The binder covers a mostly loop-built surface of the ferredoxin subunit of naphthalene 1,2-dioxygenase from an unclassified Rhodococcus, where hydrophobic side chains lie beside charged ones.

Target: MNVPETDGEQLAGKLIRVGTVAAFVERNERVVTTVDGQEILVLAAGETIYAVGSRCTHLPFRLVQGPLVEETVEIECLLHQGRFSLETGEATRKPCRKPIPTYRVVQVDGEVYVDATRRIHSDRNP

Starting design, a 63-residue minibinder: RPMTDREVAEEVAQFAKLKGRSPREHRRIARDLFDRVLEEFPAQFPPRRARRIRRLIRELLAQ

In silico complex, binder last:
């Protein structure tokens, strides 16, 4: 029995399996996983799967239960309706100001992985 | 959809337990966070709701 090769073998990152494409895209499941002290939220908007920091940067409430704004690909904080772009991590609606990190997502044979060592850093020097 | 009282209390308590190292620190961190929530969003948290949420936070931290 041959195990299929994955895109992870071609990458210099740390890939963590977080679920299946079907779970995220077809069943709208969301996952929060913790990697090296980073809480990462994984969810789909349409057919695209995103991985972002799981806590709002304004007040540290978790975003996993927040509404998805599909038209603009944003996640909203339930507490105060601030928003972040899932594509860039930028805060897009007050009171949110500082971005959340984003992480690279890799799909291989219907399996979804997140590279926790490759995030977009928008404010590393507070 | 607005957060329920329990959802708010759970988020405050969970954060406090993550950051604090003792029950005393848990209570302090939770109080500080919820105080800031009340300062920033007073219309969402009238006094009756705020008292209920503080009670829920205390119960969650005592577990």
């Amino acid at each position: 029995m041959n195990v299929p090769e994955t895109d992870g073998e071609q990458l210099a990152g740390k890939l963590i399996r977080v679920g299946t494409v079907a779970a995220f895209v077809e069943r709208n499941e969301r996952v929060v996983t913790t990697v090296d002290g980073q809480e990462i939220l994984v969810l789909a908007a349409g057919e695209t799967i995103y991985a972002v920091g799981s806590r709002c940067t304004h007040l540290p409430f978790r975003l996993v239960q927040g509404p998805l704004v599909e038209e603009t690909v944003e996640i909203e904080c339930l507490l105060h309706q601030g928003r972040f772009s899932l594509e860039t991590g930028e805060a897009t609606r007050k009171p949110c100001r500082k971005p959340i990190p984003t992480y690279r997502v890799v799909q291989v044979d219907g399996e979804v992985y997140v590279d926790a060592t490759r995030r977009i850093h928008s404010d590393r020097n507070p | 959809r607005p957060m329920t009282d329990r959802e708010v209390a759970e988020e405050v308590a969970q954060f406090a337990k993550l950051k604090g190292r003792s029950p005393r620190e848990h209570r302090r961190i939770a109080r500080d966070l919820f105080d800031r929530v009340l300062e920033e969003f007073p219309a969402q948290f009238p006094p009756r709701r705020a008292r209920r949420i503080r009670r829920l936070i205390r119960e969650l931290l005592a577990q």

All structures and effects here are computed, and none is confirmed by experiment.

The target's L59, P60, F61, L78 and L79 form a nonpolar patch, with R55, H58, R62, Q65, H80 and the strand residue E39 nearby. The binder meets it with two helices and their adjoining loops. Every mutation is made in the binder, on the best design so far, called the working design.

## Round 1: Positions 14, 36 and 62

The Q14H, R36E, A62R variant is predicted to bind more weakly than the starting design, so we discard it. On helix 1, H14 keeps glutamine's hydrogen bond to the target's R55 and adds one to the target's R62. On helix 2, E36 still lies against the target's L59, while the binder's new R62, on helix 3, makes no lasting contact. These contacts do not explain the loss.

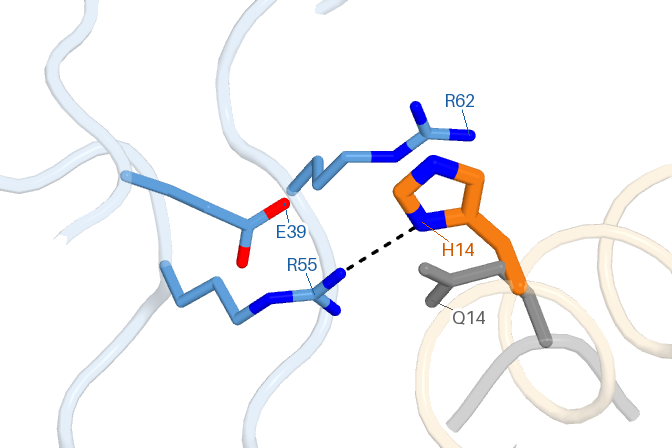
Q14H beside the target's E39, R55 and R62, with the old side chain gray, the new one orange and target residues blue. Only one of the repeated predictions is pictured each time, with dashes for its possible hydrogen bonds; some don't hold up in repeat predictions, and the text doesn't count them.

## Round 2: Positions 2, 15 and 18

Given P2R, F15W and L18K, we expect improved binding, and this becomes the working design. On helix 1, F15 touches only the target's P60, whereas the larger tryptophan also reaches R55, whose flat guanidinium group suits an aromatic neighbour. L18 only grazes the target, but K18 forms a salt bridge with the target's E39. Loop position 2 has no steady contact either way. Both helix changes plausibly help, though neither is tested alone.

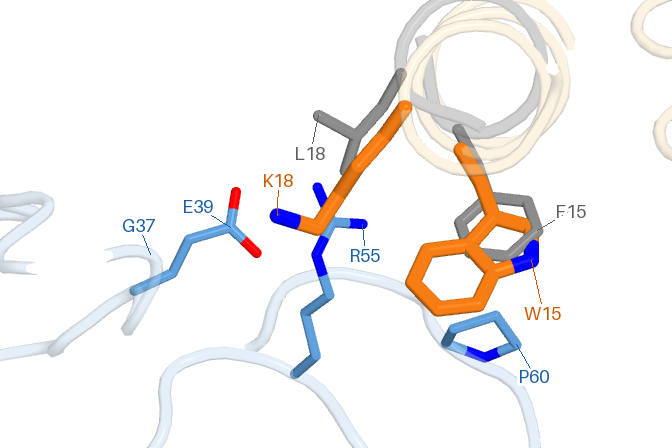
F15W and L18K with the target's G37, E39, R55 and P60.

## Round 3: Positions 11 and 33

For the E11D, L33I variant, the interface is predicted to bind worse, and the working design stands. Aspartate, one carbon shorter than glutamate, keeps the backbone hydrogen bond to the target's R62 but loses the salt bridge. On helix 2, I33 keeps the target's P60 but loses F61. Reach and shape seem to matter even in conservative swaps.

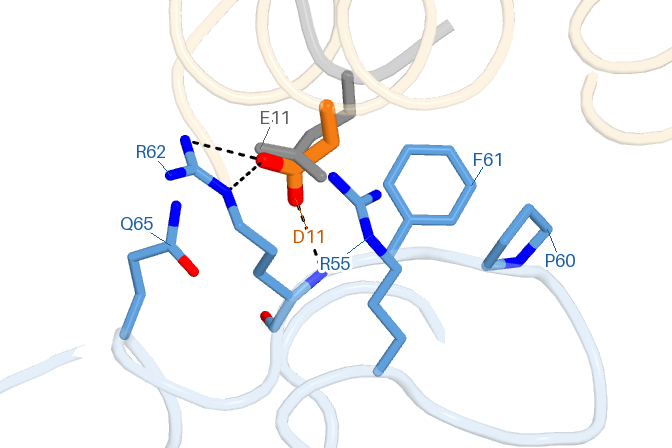
E11D with the target's R55, P60, F61, R62 and Q65.

## Round 4: Positions 15 and 40

Following W15E and E40H, the complex is predicted to be far less stable, and both are dropped. In the working design, W15 covers the target's R55 and P60, and E40 on helix 2 hydrogen-bonds to the target's H58. The variant cannot be placed reliably, so its contacts are unknown. Trading a broad ring for a carboxylate beside proline is one plausible cost.

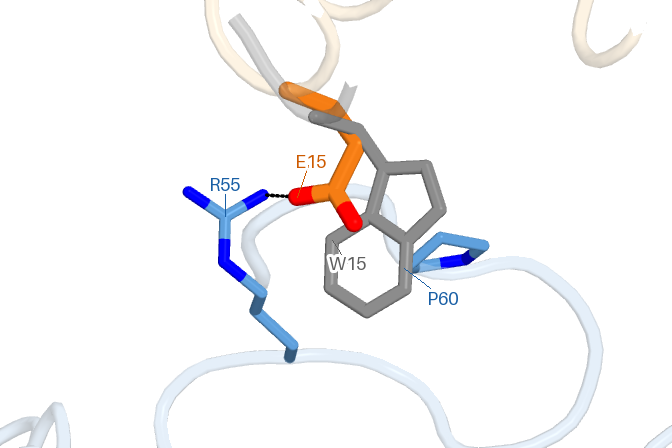
W15E with the target's R55 and P60.

## Round 5: Positions 1, 3 and 14

Against the working design, the R1Q, M3Q, Q14N variant has weaker predicted binding and is set aside. In the N-terminal loop, Q1 loses arginine's hydrogen bond to the target's Q65 and scarcely reaches L78. M3 spans the target's F61, L78 and L79, but polar Q3 keeps only L78. N14 hydrogen-bonds to the target's R55, so the loop looks the likelier source of the loss.

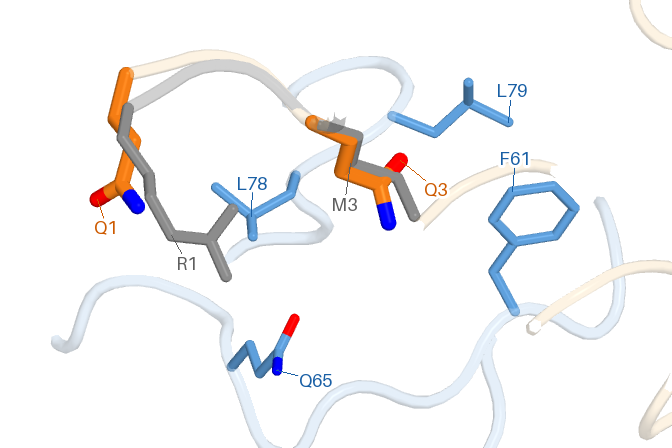
M3Q and R1Q with the target's F61, Q65, L78 and L79.

## Round 6: Positions 37, 40 and 44

Given V37I, E40L and Q44I, expected binding is diminished, and we keep none. On helix 2, I37 trades the target's L79 for L59, and the binder's V8 and L33 lose touch with the target's F61. L40 and I44 cannot make their predecessors' side-chain hydrogen bonds to the target's H58 and L79 backbone. Added hydrophobicity apparently does not repay these losses.

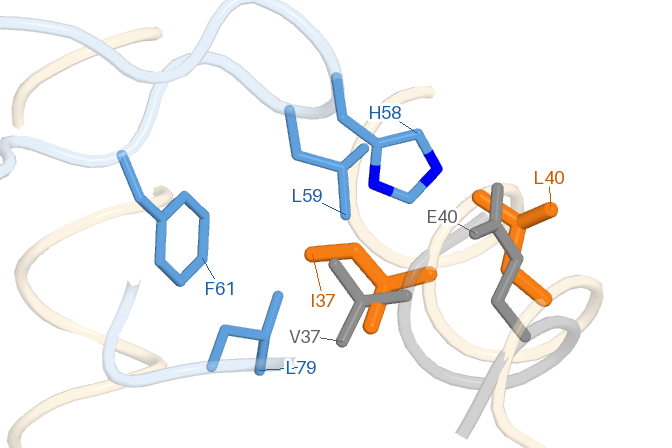
V37I and E40L with the target's H58, L59, F61 and L79.

## Round 7: Positions 11 and 41

For the E11F, F41H variant, predicted binding is much worse, so it is discarded. No trustworthy arrangement of the complex emerges. Phenylalanine cannot supply E11's salt bridge or hydrogen bond to the target's R62, and histidine is more polar than F41, a loop residue resting on the target's L79 and H80. Either change could contribute.

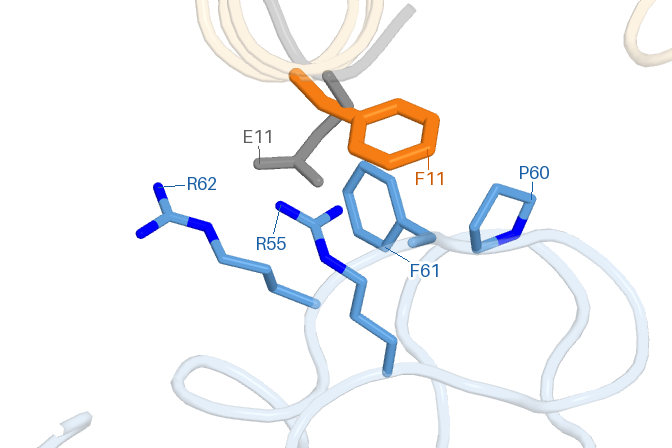
E11F with the target's R55, P60, F61 and R62.

## Round 8: Positions 1 and 36

Following R1I and R36K, the modelled complex is much less stable, and the working design stays. I1 touches the target's P67 and L78 but gives up the hydrogen bond to Q65. K36 keeps arginine's charge yet only brushes the target's L59, and the binder's Q44 loses its backbone hydrogen bond. Charge alone apparently cannot stand in for arginine at 36, though position 1 may account for the loss.

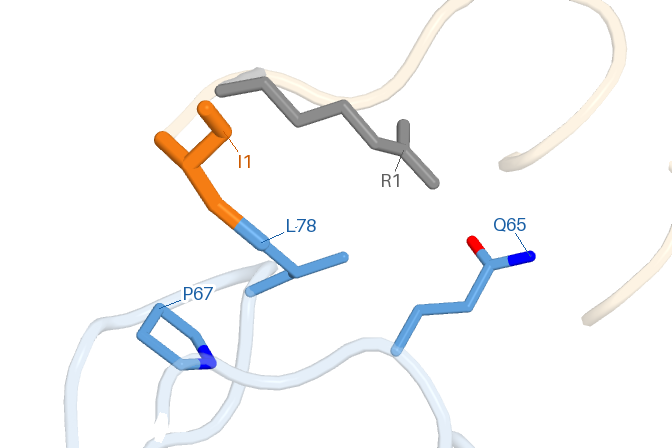
R1I with the target's Q65, P67 and L78.

## Round 9: Positions 19 and 39

The K19E, E39S variant is predicted to bind more tightly and becomes the working design. Neither binder position, 19 on helix 1 or 39 on helix 2, contacts the target steadily before or after. The binder's R36, however, gains a hydrogen bond to the backbone of the target's H58. The benefit may be indirect, and the contacts do not show how it arises.

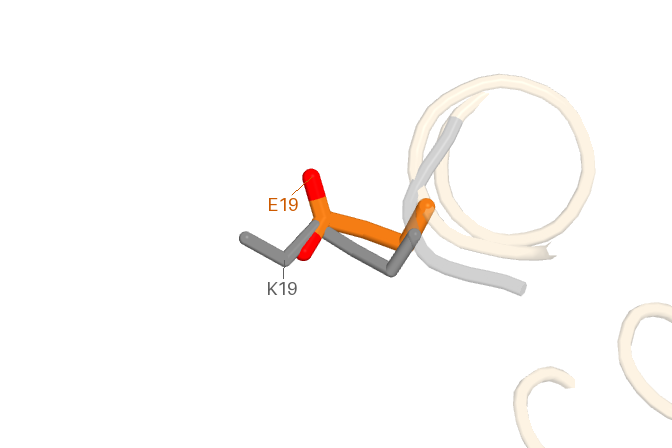
K19E, with no target residue close enough to be drawn.

## Round 10: Positions 14 and 15

Given Q14E and W15F, we expect diminished binding and carry neither forward. E14 forms salt bridges with the target's R55 and R62, but also approaches the like charge of the target's E39. F15 keeps the target's P60 and loses R55. Repulsion, the smaller ring or both may outweigh the new ion pairs.

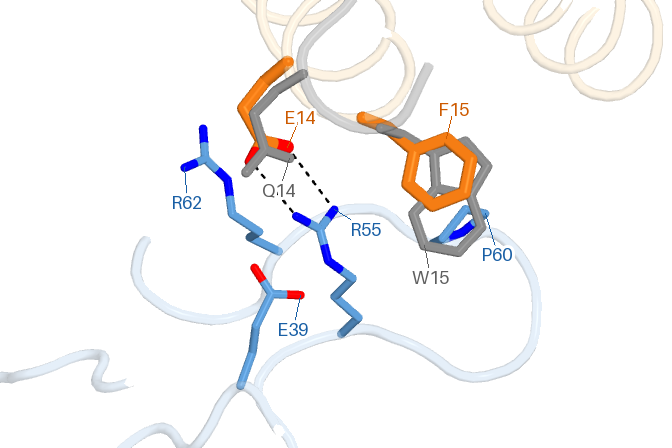
Q14E and W15F with the target's E39, R55, P60 and R62.

## Round 11: Positions 14 and 36

For the Q14M, R36I variant, the computed interface binds worse, and we drop it. M14 still lies along the target's R62 but loses the hydrogen bond to R55. I36 loses the bond to the target's H58 backbone and hardly meets L59. Both sites appear to suit a side chain with a polar tip.

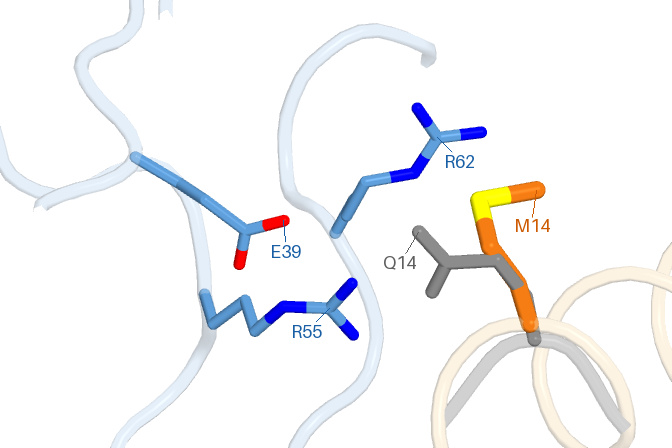
Q14M with the target's E39, R55 and R62.

## Round 12: Positions 15 and 36

Following W15Y and R36E, the complex is predicted to be less stable, so neither is kept. Y15 touches the target's P60 but misses R55. E36 still rests on the target's L59 but cannot donate arginine's hydrogen bond, and the binder's E40 also loses its bond to the target's H58. K18 regains its salt bridge with the target's E39, though it now sits near the positive R55.

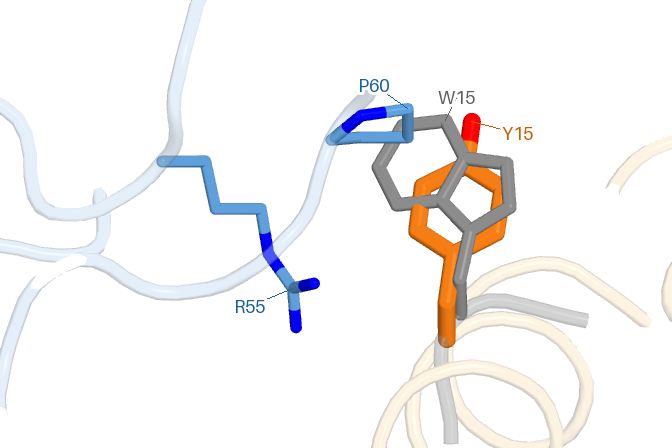
W15Y with the target's R55 and P60.

## Round 13: Positions 14, 15 and 41

The Q14S, W15F, F41H variant has weaker predicted binding than the working design, which stays. Small S14 still hydrogen-bonds to the target's R55 but no longer lies against R62. H41 touches the target's L79 as well as H80. Here F15 reaches both R55 and P60 on the target, so a missed R55 contact cannot explain every setback with a smaller ring.

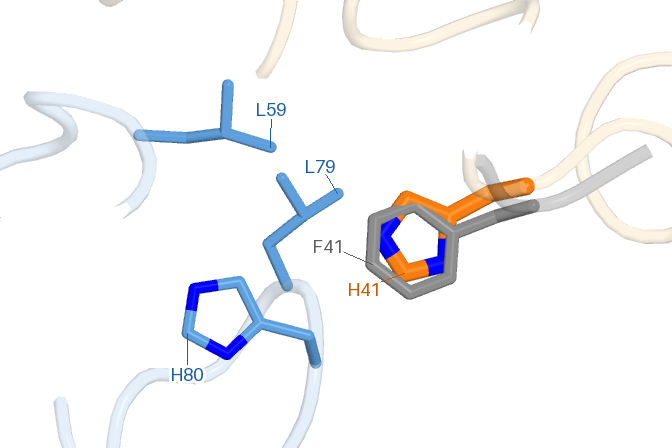
F41H with the target's L59, L79 and H80.

## Round 14: Positions 18 and 36

Given K18T and R36N, expected binding is diminished, and both are discarded. K18 rests against the target's E39, which uncharged T18 only skims. N36 loses the hydrogen bond to the target's H58 and most of the contact with L59. Both replacements seem too short.

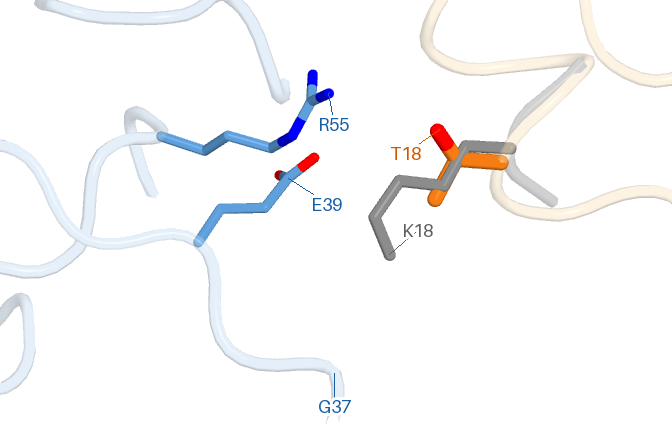
K18T with the target's G37, E39 and R55.

## Round 15: Positions 33, 36 and 44

For the L33V, R36V, Q44M variant, the interface is predicted to bind far worse, and we keep the working design. Shorter V33 loses both P60 and F61 on the target. V36 still touches the target's L59, but V36 and M44 give up the hydrogen bonds to the target's H58 and L79 backbones. Losing packing and polar anchors together may explain the size of the drop.

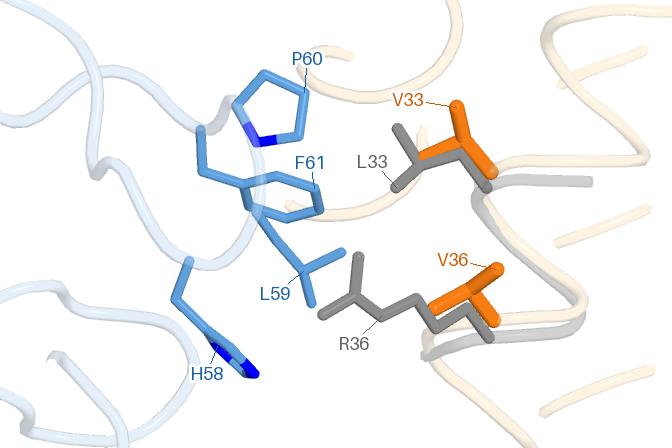
R36V and L33V with the target's H58, L59, P60 and F61.

## Round 16: Positions 15, 18 and 44

Following W15F, K18L and Q44M, the modelled complex is less stable, so the variant is dropped. F15 touches only the target's P60, L18 hardly reaches the target's E39, and M44 again lacks the backbone hydrogen bond. Undoing round 2's helix changes fits their having helped, but Q44M clouds the comparison.

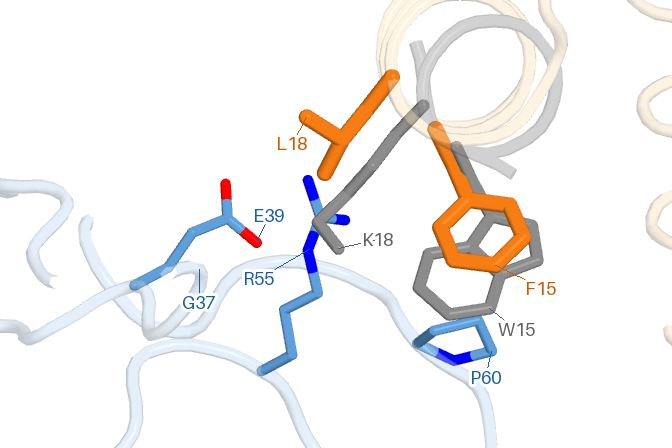
W15F and K18L with the target's G37, E39, R55 and P60.

## What the target wants

The best design comes from round 9 and carries P2R, F15W, L18K, K19E and E39S. Its interface is confidently modelled, and it is predicted to bind far better than the start.

Final design: RRMTDREVAEEVAQWAKKEGRSPREHRRIARDLFDRVLSEFPAQFPPRRARRIRRLIRELLAQ

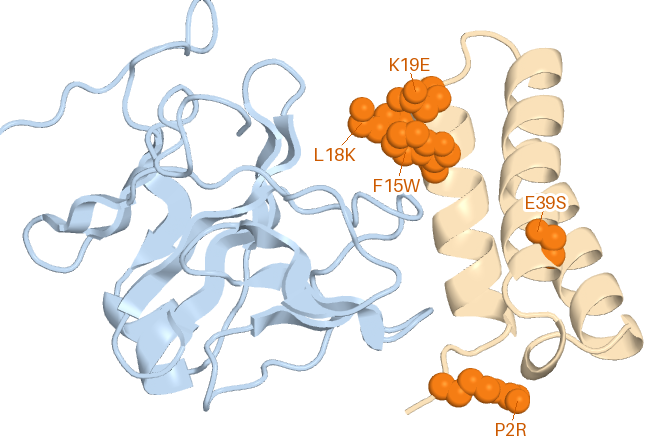
The final complex, with the target pale blue, the binder pale orange and side chains that differ from the start as orange spheres.

Because mutations come in groups, preferences at single positions are inferences. The predictions favor a hydrophobic centre, with the binder's M3, V8, V12, L33 and V37 around the target's F61, F45 on the target's L79 and F41 on its H80. They also favor tryptophan at 15, over the target's P60 and R55.

Around that centre, they favor long polar side chains. The binder's E11 pairs with the target's R62, Q14 with R55, K18 with E39 and R1 with Q65. Its R36 and E40 hold the target's H58, and Q44 holds the target's L79 backbone.

The predictions argue against shortening these side chains, replacing hydrogen-bonding groups with hydrophobic ones, shrinking the ring at 15, or putting a β-branched residue at 33.